Researcher: The binder covers a largely nonpolar surface of loops and short helical stretches on a PBP domain-containing protein from Pseudomonadota. It is a nanobody, numbered sequentially along its chain.

The target sequence is MRAFLTFLTLAILSGMPLAQADELLVIANPNVPVAALSPDELASIYLLKTTSWPSGPGIVPVNREASSHVRNTFTELVLRQPLNALNAYWNQMHFKGKVPPLIQESDQAVLAFVQKVPGAIGYISAGTTPQNVKILARVP

The starting nanobody is QVQLQESGGGLVQAGGSLRLSCAASGNSFDSNFMGWYRQAPGKEREFVAAITRDGDAFYADSVKGRFTISRDNAKNTVYLQMNSLKPEDTAVYYCASLPRGYWGQGTQVTVSS

Modelled complex:
Amino acid sequence: MRAFLTFLTLAILSGMPLAQADELLVIANPNVPVAALSPDELASIYLLKTTSWPSGPGIVPVNREASSHVRNTFTELVLRQPLNALNAYWNQMHFKGKVPPLIQESDQAVLAFVQKVPGAIGYISAGTTPQNVKILARVP
Amino acid sequence: QVQLQESGGGLVQAGGSLRLSCAASGNSFDSNFMGWYRQAPGKEREFVAAITRDGDAFYADSVKGRFTISRDNAKNTVYLQMNSLKPEDTAVYYCASLPRGYWGQGTQVTVSS
């Protein structure tokens, strides 16, 4: 209880609650033909179970690097599986010859990719200002 | 059937250059973009570079400024020009058809210090 109150006090002094720092924006190229996605639809996309937009180009999912807080937050809240189960899943996909989502190593790099690549979808921290992209979801 | 054939790997001294080629057959070149991944001994396979059908290129931070991806759509071929090579670039390099793609068989790049 004391440690939790300490974190809350620190976040208030910075003018930002600690919980708000974990919010992500799911962004997509303007040509993506949907306005919103559910967490289950996001999971299906990032696990390569859904690979095409309803009437548009193929889906091009972008991950942040594995060491980032942004990637860990997305994995926990959207994929919602133990890390060892996800590792086993991707090992199977590798042996099936499937390519995992490509990686961009900053919010700005994800934003730039999503702006330029038709069918692209990615996620960035809510503290990064999106420009020239659609916002399809907030996580949580 | 999708077939990807990598070539151009080899042994090179640090600071040197290599050019990898990836020839695609079948419909793999019609995908949204083509890319390169690499796998060093004892490490997971990692993204290196990708190029869209229109020629827009994207890179991992570790290779930006040193590697250049390009494509020749008439020859269904993707290239990776690797300059200023470092020992940490030693890996098997795989061509891939993205995002739902398949891997090539890989080509070994070894950079000696």

Modeller: Every structure and outcome here is a computer prediction, untested by experiment. The binder's CDR1 and CDR2 face the target's helix around F113, while CDR3 and the framework lie along the loop around V99. Each candidate is compared with the parent, the best design so far.

Researcher: What does F33→N do in the binder's CDR1?

Modeller: The modelled interaction gets much weaker. F33 rests against the target's V60, L102 and F113, whereas the asparagine candidate has no reliable placement. A small polar amide probably suits that greasy patch poorly.

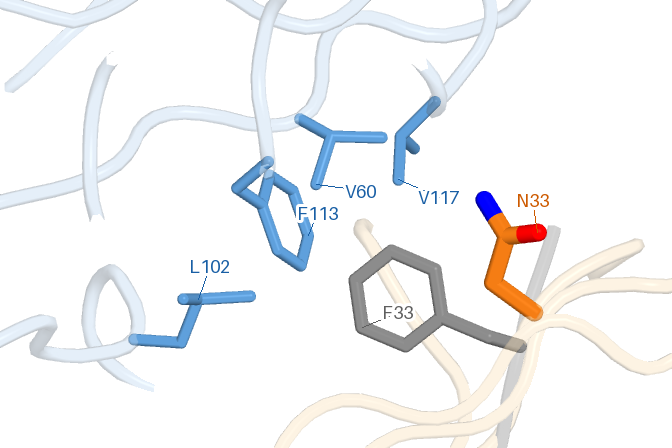
F33→N beside V60, L102, F113 and V117, with the old side chain gray, the new one orange and target residues blue. In every panel, a dashed line is a polar contact in that particular model; the text counts only contacts that most of the models share.

Researcher: And F58→M, in CDR2?

Modeller: It is expected to reduce affinity sharply. The ring lies against the target's F113 and V117, and with methionine the binding mode becomes uncertain. Being nonpolar seems insufficient here.

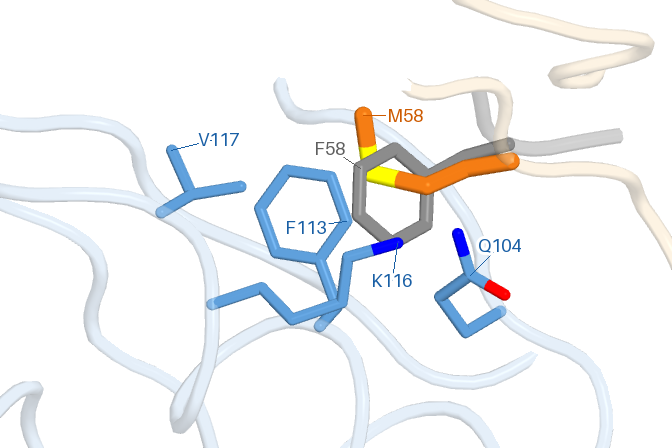
F58→M with target residues Q104, F113, K116 and V117.

Researcher: What about N32→D, in CDR1?

Modeller: That is predicted to be harmless, with no real gain, so the parent stays. Neither side chain keeps a steady hold on the target, which may be why the added charge matters little.

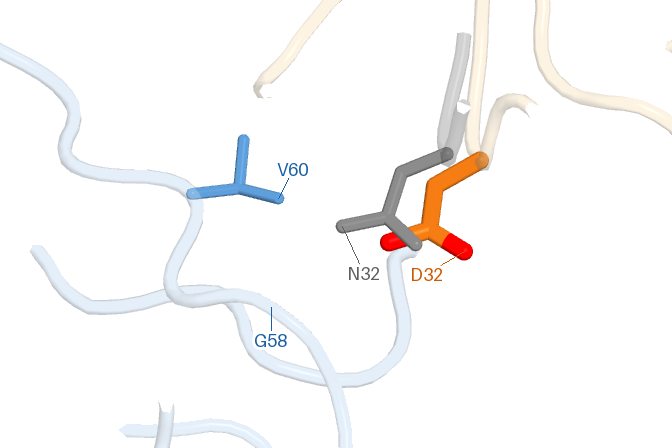
N32→D near the target's G58 and V60.

Researcher: How does F33→M fare?

Modeller: This candidate is expected to be a much stronger binder and becomes the parent. Methionine keeps contact with the target's F113 and trades V60 and L102 for V117, while the binder's W103 loses its hydrogen bond to the K98 backbone. A flexible nonpolar chain may settle against the helix more easily than a rigid ring.

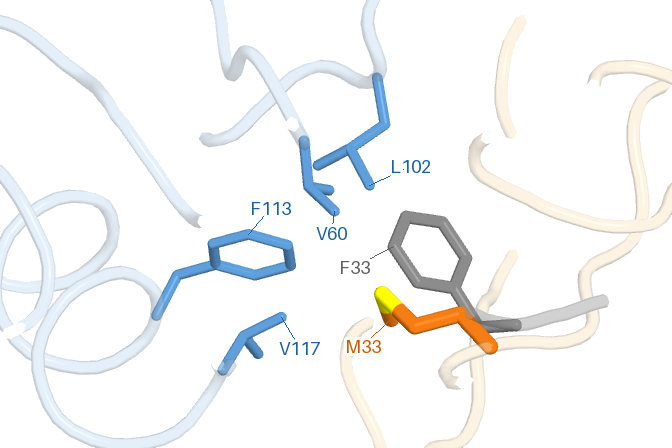
F33→M among target residues V60, L102, F113 and V117.

Researcher: What about M33→I together with G101→W in CDR3?

Modeller: The pair is predicted to be very harmful. In the parent, M33 meets the target's F113 and V117, and G101 grazes G97 and V99; the candidate has no dependable pose. Either isoleucine's branching or tryptophan's bulk could be responsible.

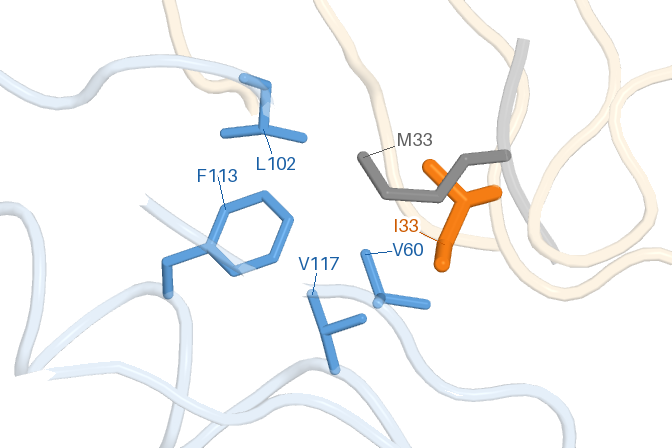
M33→I with the target's V60, L102, F113 and V117.

Researcher: And F58→L?

Modeller: The modelled interaction weakens greatly. F58 now spans the target's F113, K116 and V117, but leucine reaches only F113. The binder's Y59 and D61 also lose backbone hydrogen bonds to Q104 and E105, and new contacts with L102 apparently fail to compensate.

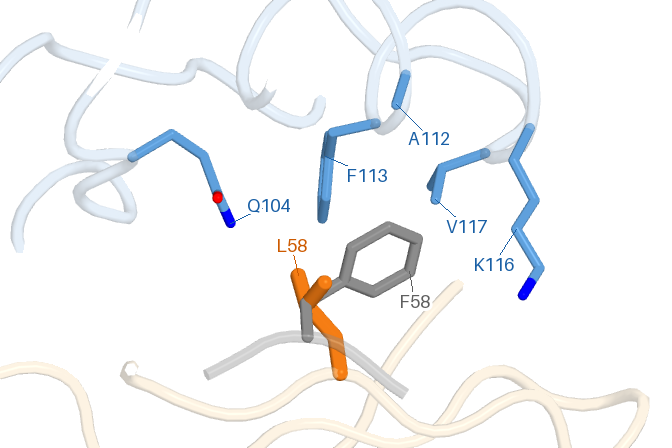
F58→L beside target residues Q104, A112, F113, K116 and V117.

Researcher: What happens with P99→W in CDR3?

Modeller: Expected affinity falls steeply. Proline sits against the target's G58 and V60, while tryptophan meets P57 and V60. The binder's L98 comes off V99, and D61 loses its bond to E105. Replacing a compact, rigid residue may disturb the loop.

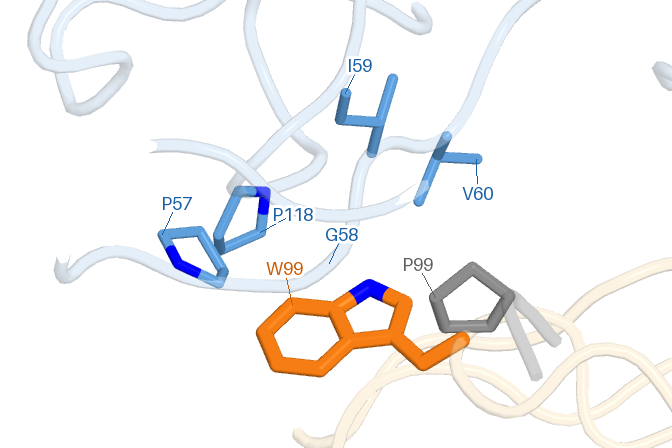
P99→W with the target's P57, G58, I59, V60 and P118.

Researcher: And Y59→K in CDR2, combined with G101→N?

Modeller: That is expected to be a far weaker binder. Y59's backbone hydrogen bond to the target's Q104 gives way to a glancing contact, and N101 only brushes L48, G97 and V99. The binder's Y37, F47 and D61 lose interactions with P100, I103 and E105, respectively. Neither substitution can be blamed alone.

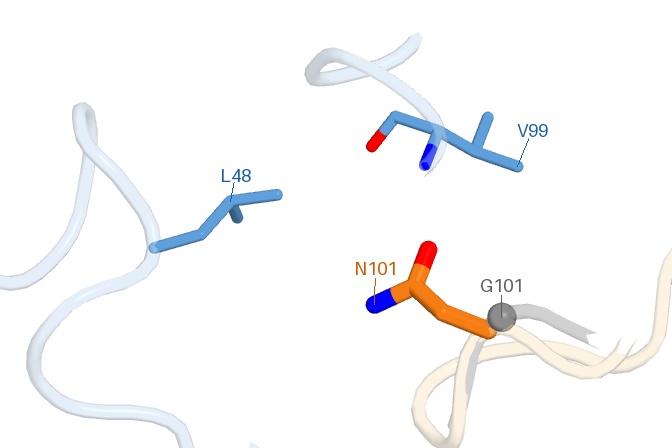
G101→N near the target's L48 and V99.

Researcher: How about F29→S in CDR1 with F58→Y?

Modeller: Together they are predicted to be strongly harmful. Position 29 has no lasting target contact either way. Tyrosine keeps the target's F113 and V117 but loses K116, and the Y59 bond to Q104 goes, though contacts form with T51, G97 and L102. The hydroxyl may fit badly, or serine may unsettle CDR1.

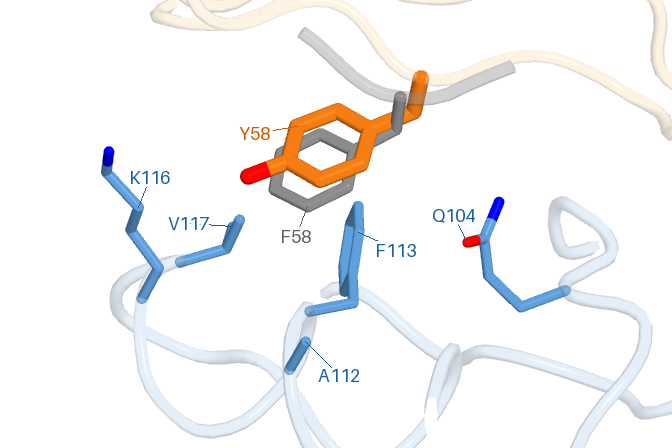
F58→Y with target residues Q104, A112, F113, K116 and V117.

Researcher: What does A96→L do in CDR3?

Modeller: The modelled interaction gets weaker. Both residues touch the target's V99. The binder's Y37 and L98 gain contact with L102 while Y59 loses its bond to Q104, suggesting that the extra bulk shifts the binder.

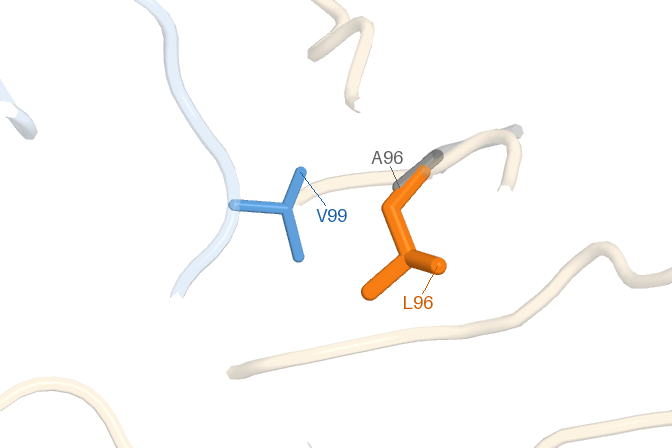
A96→L beside the target's V99.

Researcher: And M33→Y?

Modeller: It is expected to reduce affinity greatly. Tyrosine adds the target's V60 and L102 to methionine's F113 and V117, but the Y59 bond to Q104 disappears. A ring may touch more of this patch while fitting it less well.

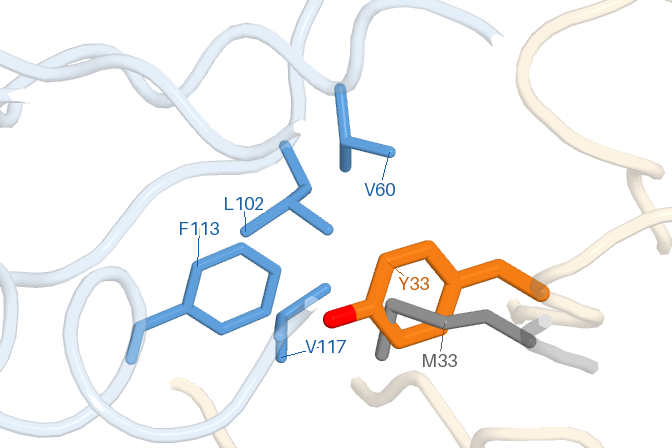
M33→Y among the target's V60, L102, F113 and V117.

Researcher: What about D56→E in CDR2 plus P99→F?

Modeller: This candidate is expected to be a much weaker binder. Glutamate preserves the salt bridge to the target's K116, and phenylalanine keeps proline's contacts with G58 and V60. The contacts leave the drop unexplained, and either substitution could contribute.

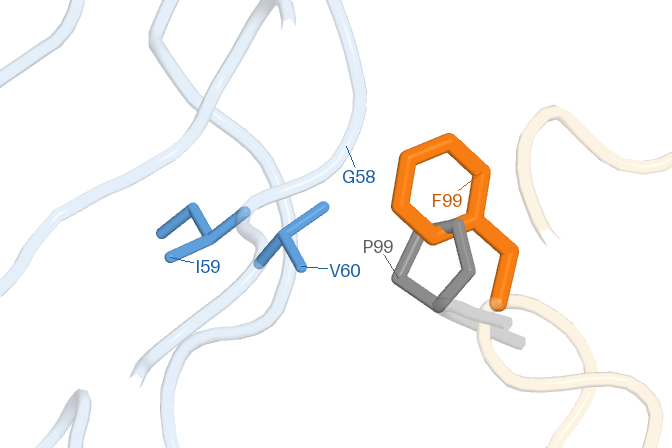
P99→F with target residues G58, I59 and V60.

Researcher: And P99→Y by itself?

Modeller: It is predicted to be harmful. Tyrosine retains the target's G58 and V60 and adds a hydrogen bond to the P118 backbone, but the binder's L98 leaves V99. The new bond may only partly offset losing proline's constraint on the loop.

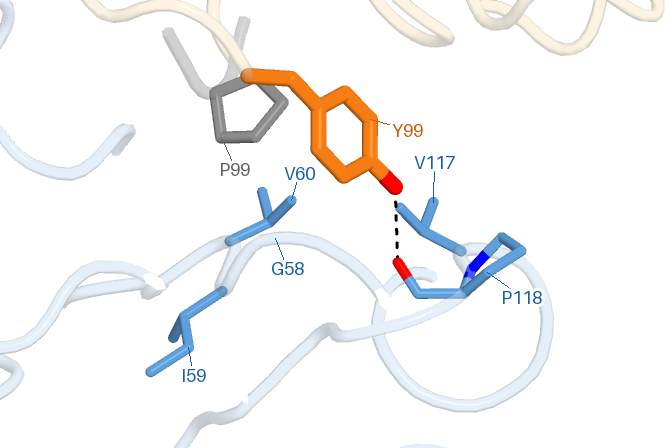
P99→Y near the target's G58, I59, V60, V117 and P118.

Researcher: How does F58→I compare?

Modeller: The modelled interaction becomes far weaker. The ring's contacts with the target's F113, K116 and V117 give way to an uncertain pose. Like methionine and leucine, isoleucine lacks the flat aromatic face this spot seems to prefer.

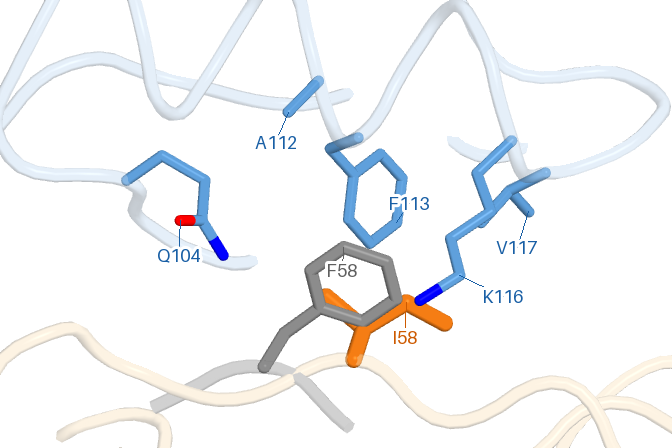
F58→I beside target residues Q104, A112, F113, K116 and V117.

Researcher: What about G101→L?

Modeller: It is expected to enhance affinity, and this candidate becomes the parent. Glycine skims the target's G97 and V99, and leucine skims only V99. The binder's R45 gains contact with V99, while Y37, F47 and D61 lose interactions with P100, I103 and E105. These changes do not readily explain the gain; perhaps leucine steadies CDR3.

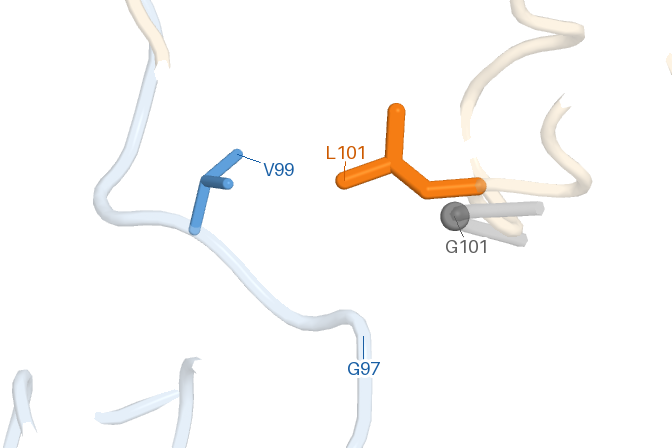
G101→L near the target's G97 and V99.

Researcher: And D56→N?

Modeller: A large loss of affinity is predicted. Both side chains lie against the target's K116, with no salt bridge evident in this parent. Asparagine is similar in size but neutral, so lost attraction to the positive lysine is a plausible cause.

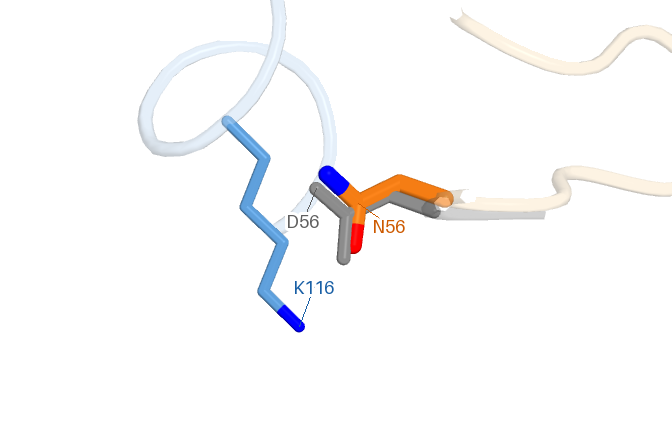
D56→N beside the target's K116.

Researcher: What does the reversion M33→F do in this parent?

Modeller: The modelled interaction gets much weaker. Phenylalanine adds the target's V60 and L102 to F113 and V117, and the binder's N32 and F58 reach P118 and A112, respectively. However, the binder's W103 loses a hydrogen bond to the G97 backbone. Again, fit seems to matter more than breadth of contact.

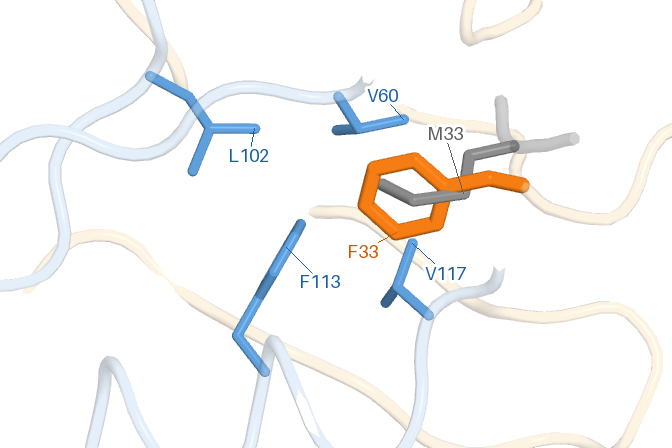
M33→F with target residues V60, L102, F113 and V117.

Researcher: And R100→W with L101→Q, both in CDR3?

Modeller: This candidate is expected to be a stronger binder, and both substitutions are kept. Arginine has no stable partner, whereas W100 lies against the target's T51 and G58 and bonds through its backbone to K98. Q101 replaces leucine's light touch with packing against K98 and V99 and a hydrogen bond to the V99 backbone. The binder's N32 also gains bonds to the G58 and P118 backbones. Better loop packing and polar pairing plausibly help, but the substitutions' shares cannot be separated.

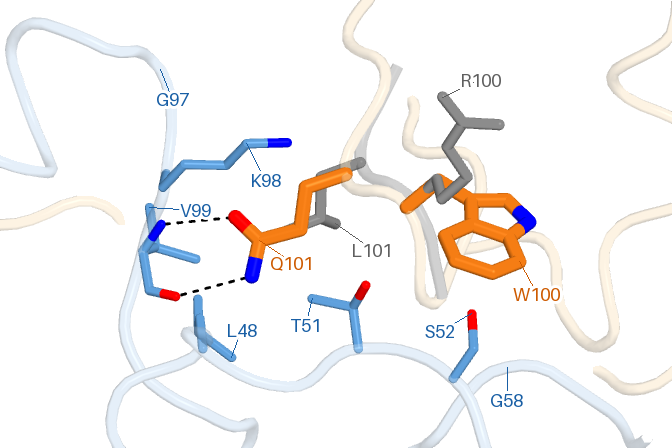
R100→W and L101→Q among the target's L48, T51, S52, G58, G97, K98 and V99.

Researcher: Which design comes out best overall?

Modeller: The one carrying M33, W100 and Q101. It has a confidently modelled interface and is expected to be a much stronger binder than the start.

Its sequence is QVQLQESGGGLVQAGGSLRLSCAASGNSFDSNMMGWYRQAPGKEREFVAAITRDGDAFYADSVKGRFTISRDNAKNTVYLQMNSLKPEDTAVYYCASLPWQYWGQGTQVTVSS

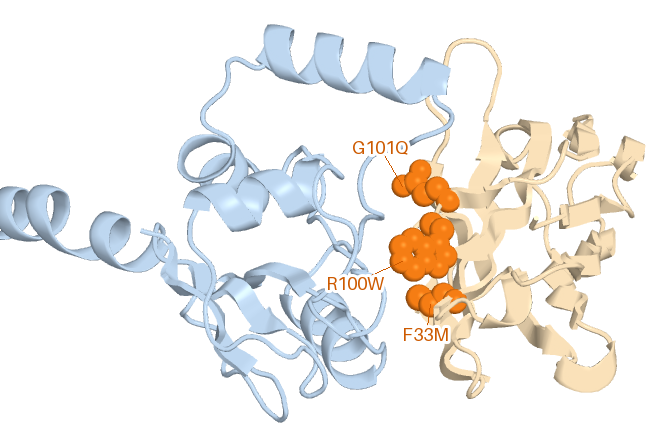
The final complex, with the target pale blue, the binder pale orange and side chains that differ from the start as orange spheres.

Researcher: What does this target want from a binder?

Modeller: Against the target's F113 and V117, the predictions favor flexible, nonpolar methionine at binder position 33 and phenylalanine at 58, with negatively charged D56 beside K116. In CDR3 they favor small A96, rigid P99 against the target's G58 to V60, and the W100 and Q101 pair, which combines packing with hydrogen bonds along K98 and V99. The framework's Y37, R45, F47 and W103 complete the surface around the target's V99 and L102.

They disfavor rings or a small amide at binder position 33, aliphatic chains at 58, a neutral amide at 56, extra bulk at 96 and aromatics at 99. Added contacts alone are a poor guide, since several candidates gain them and are still predicted to bind more weakly.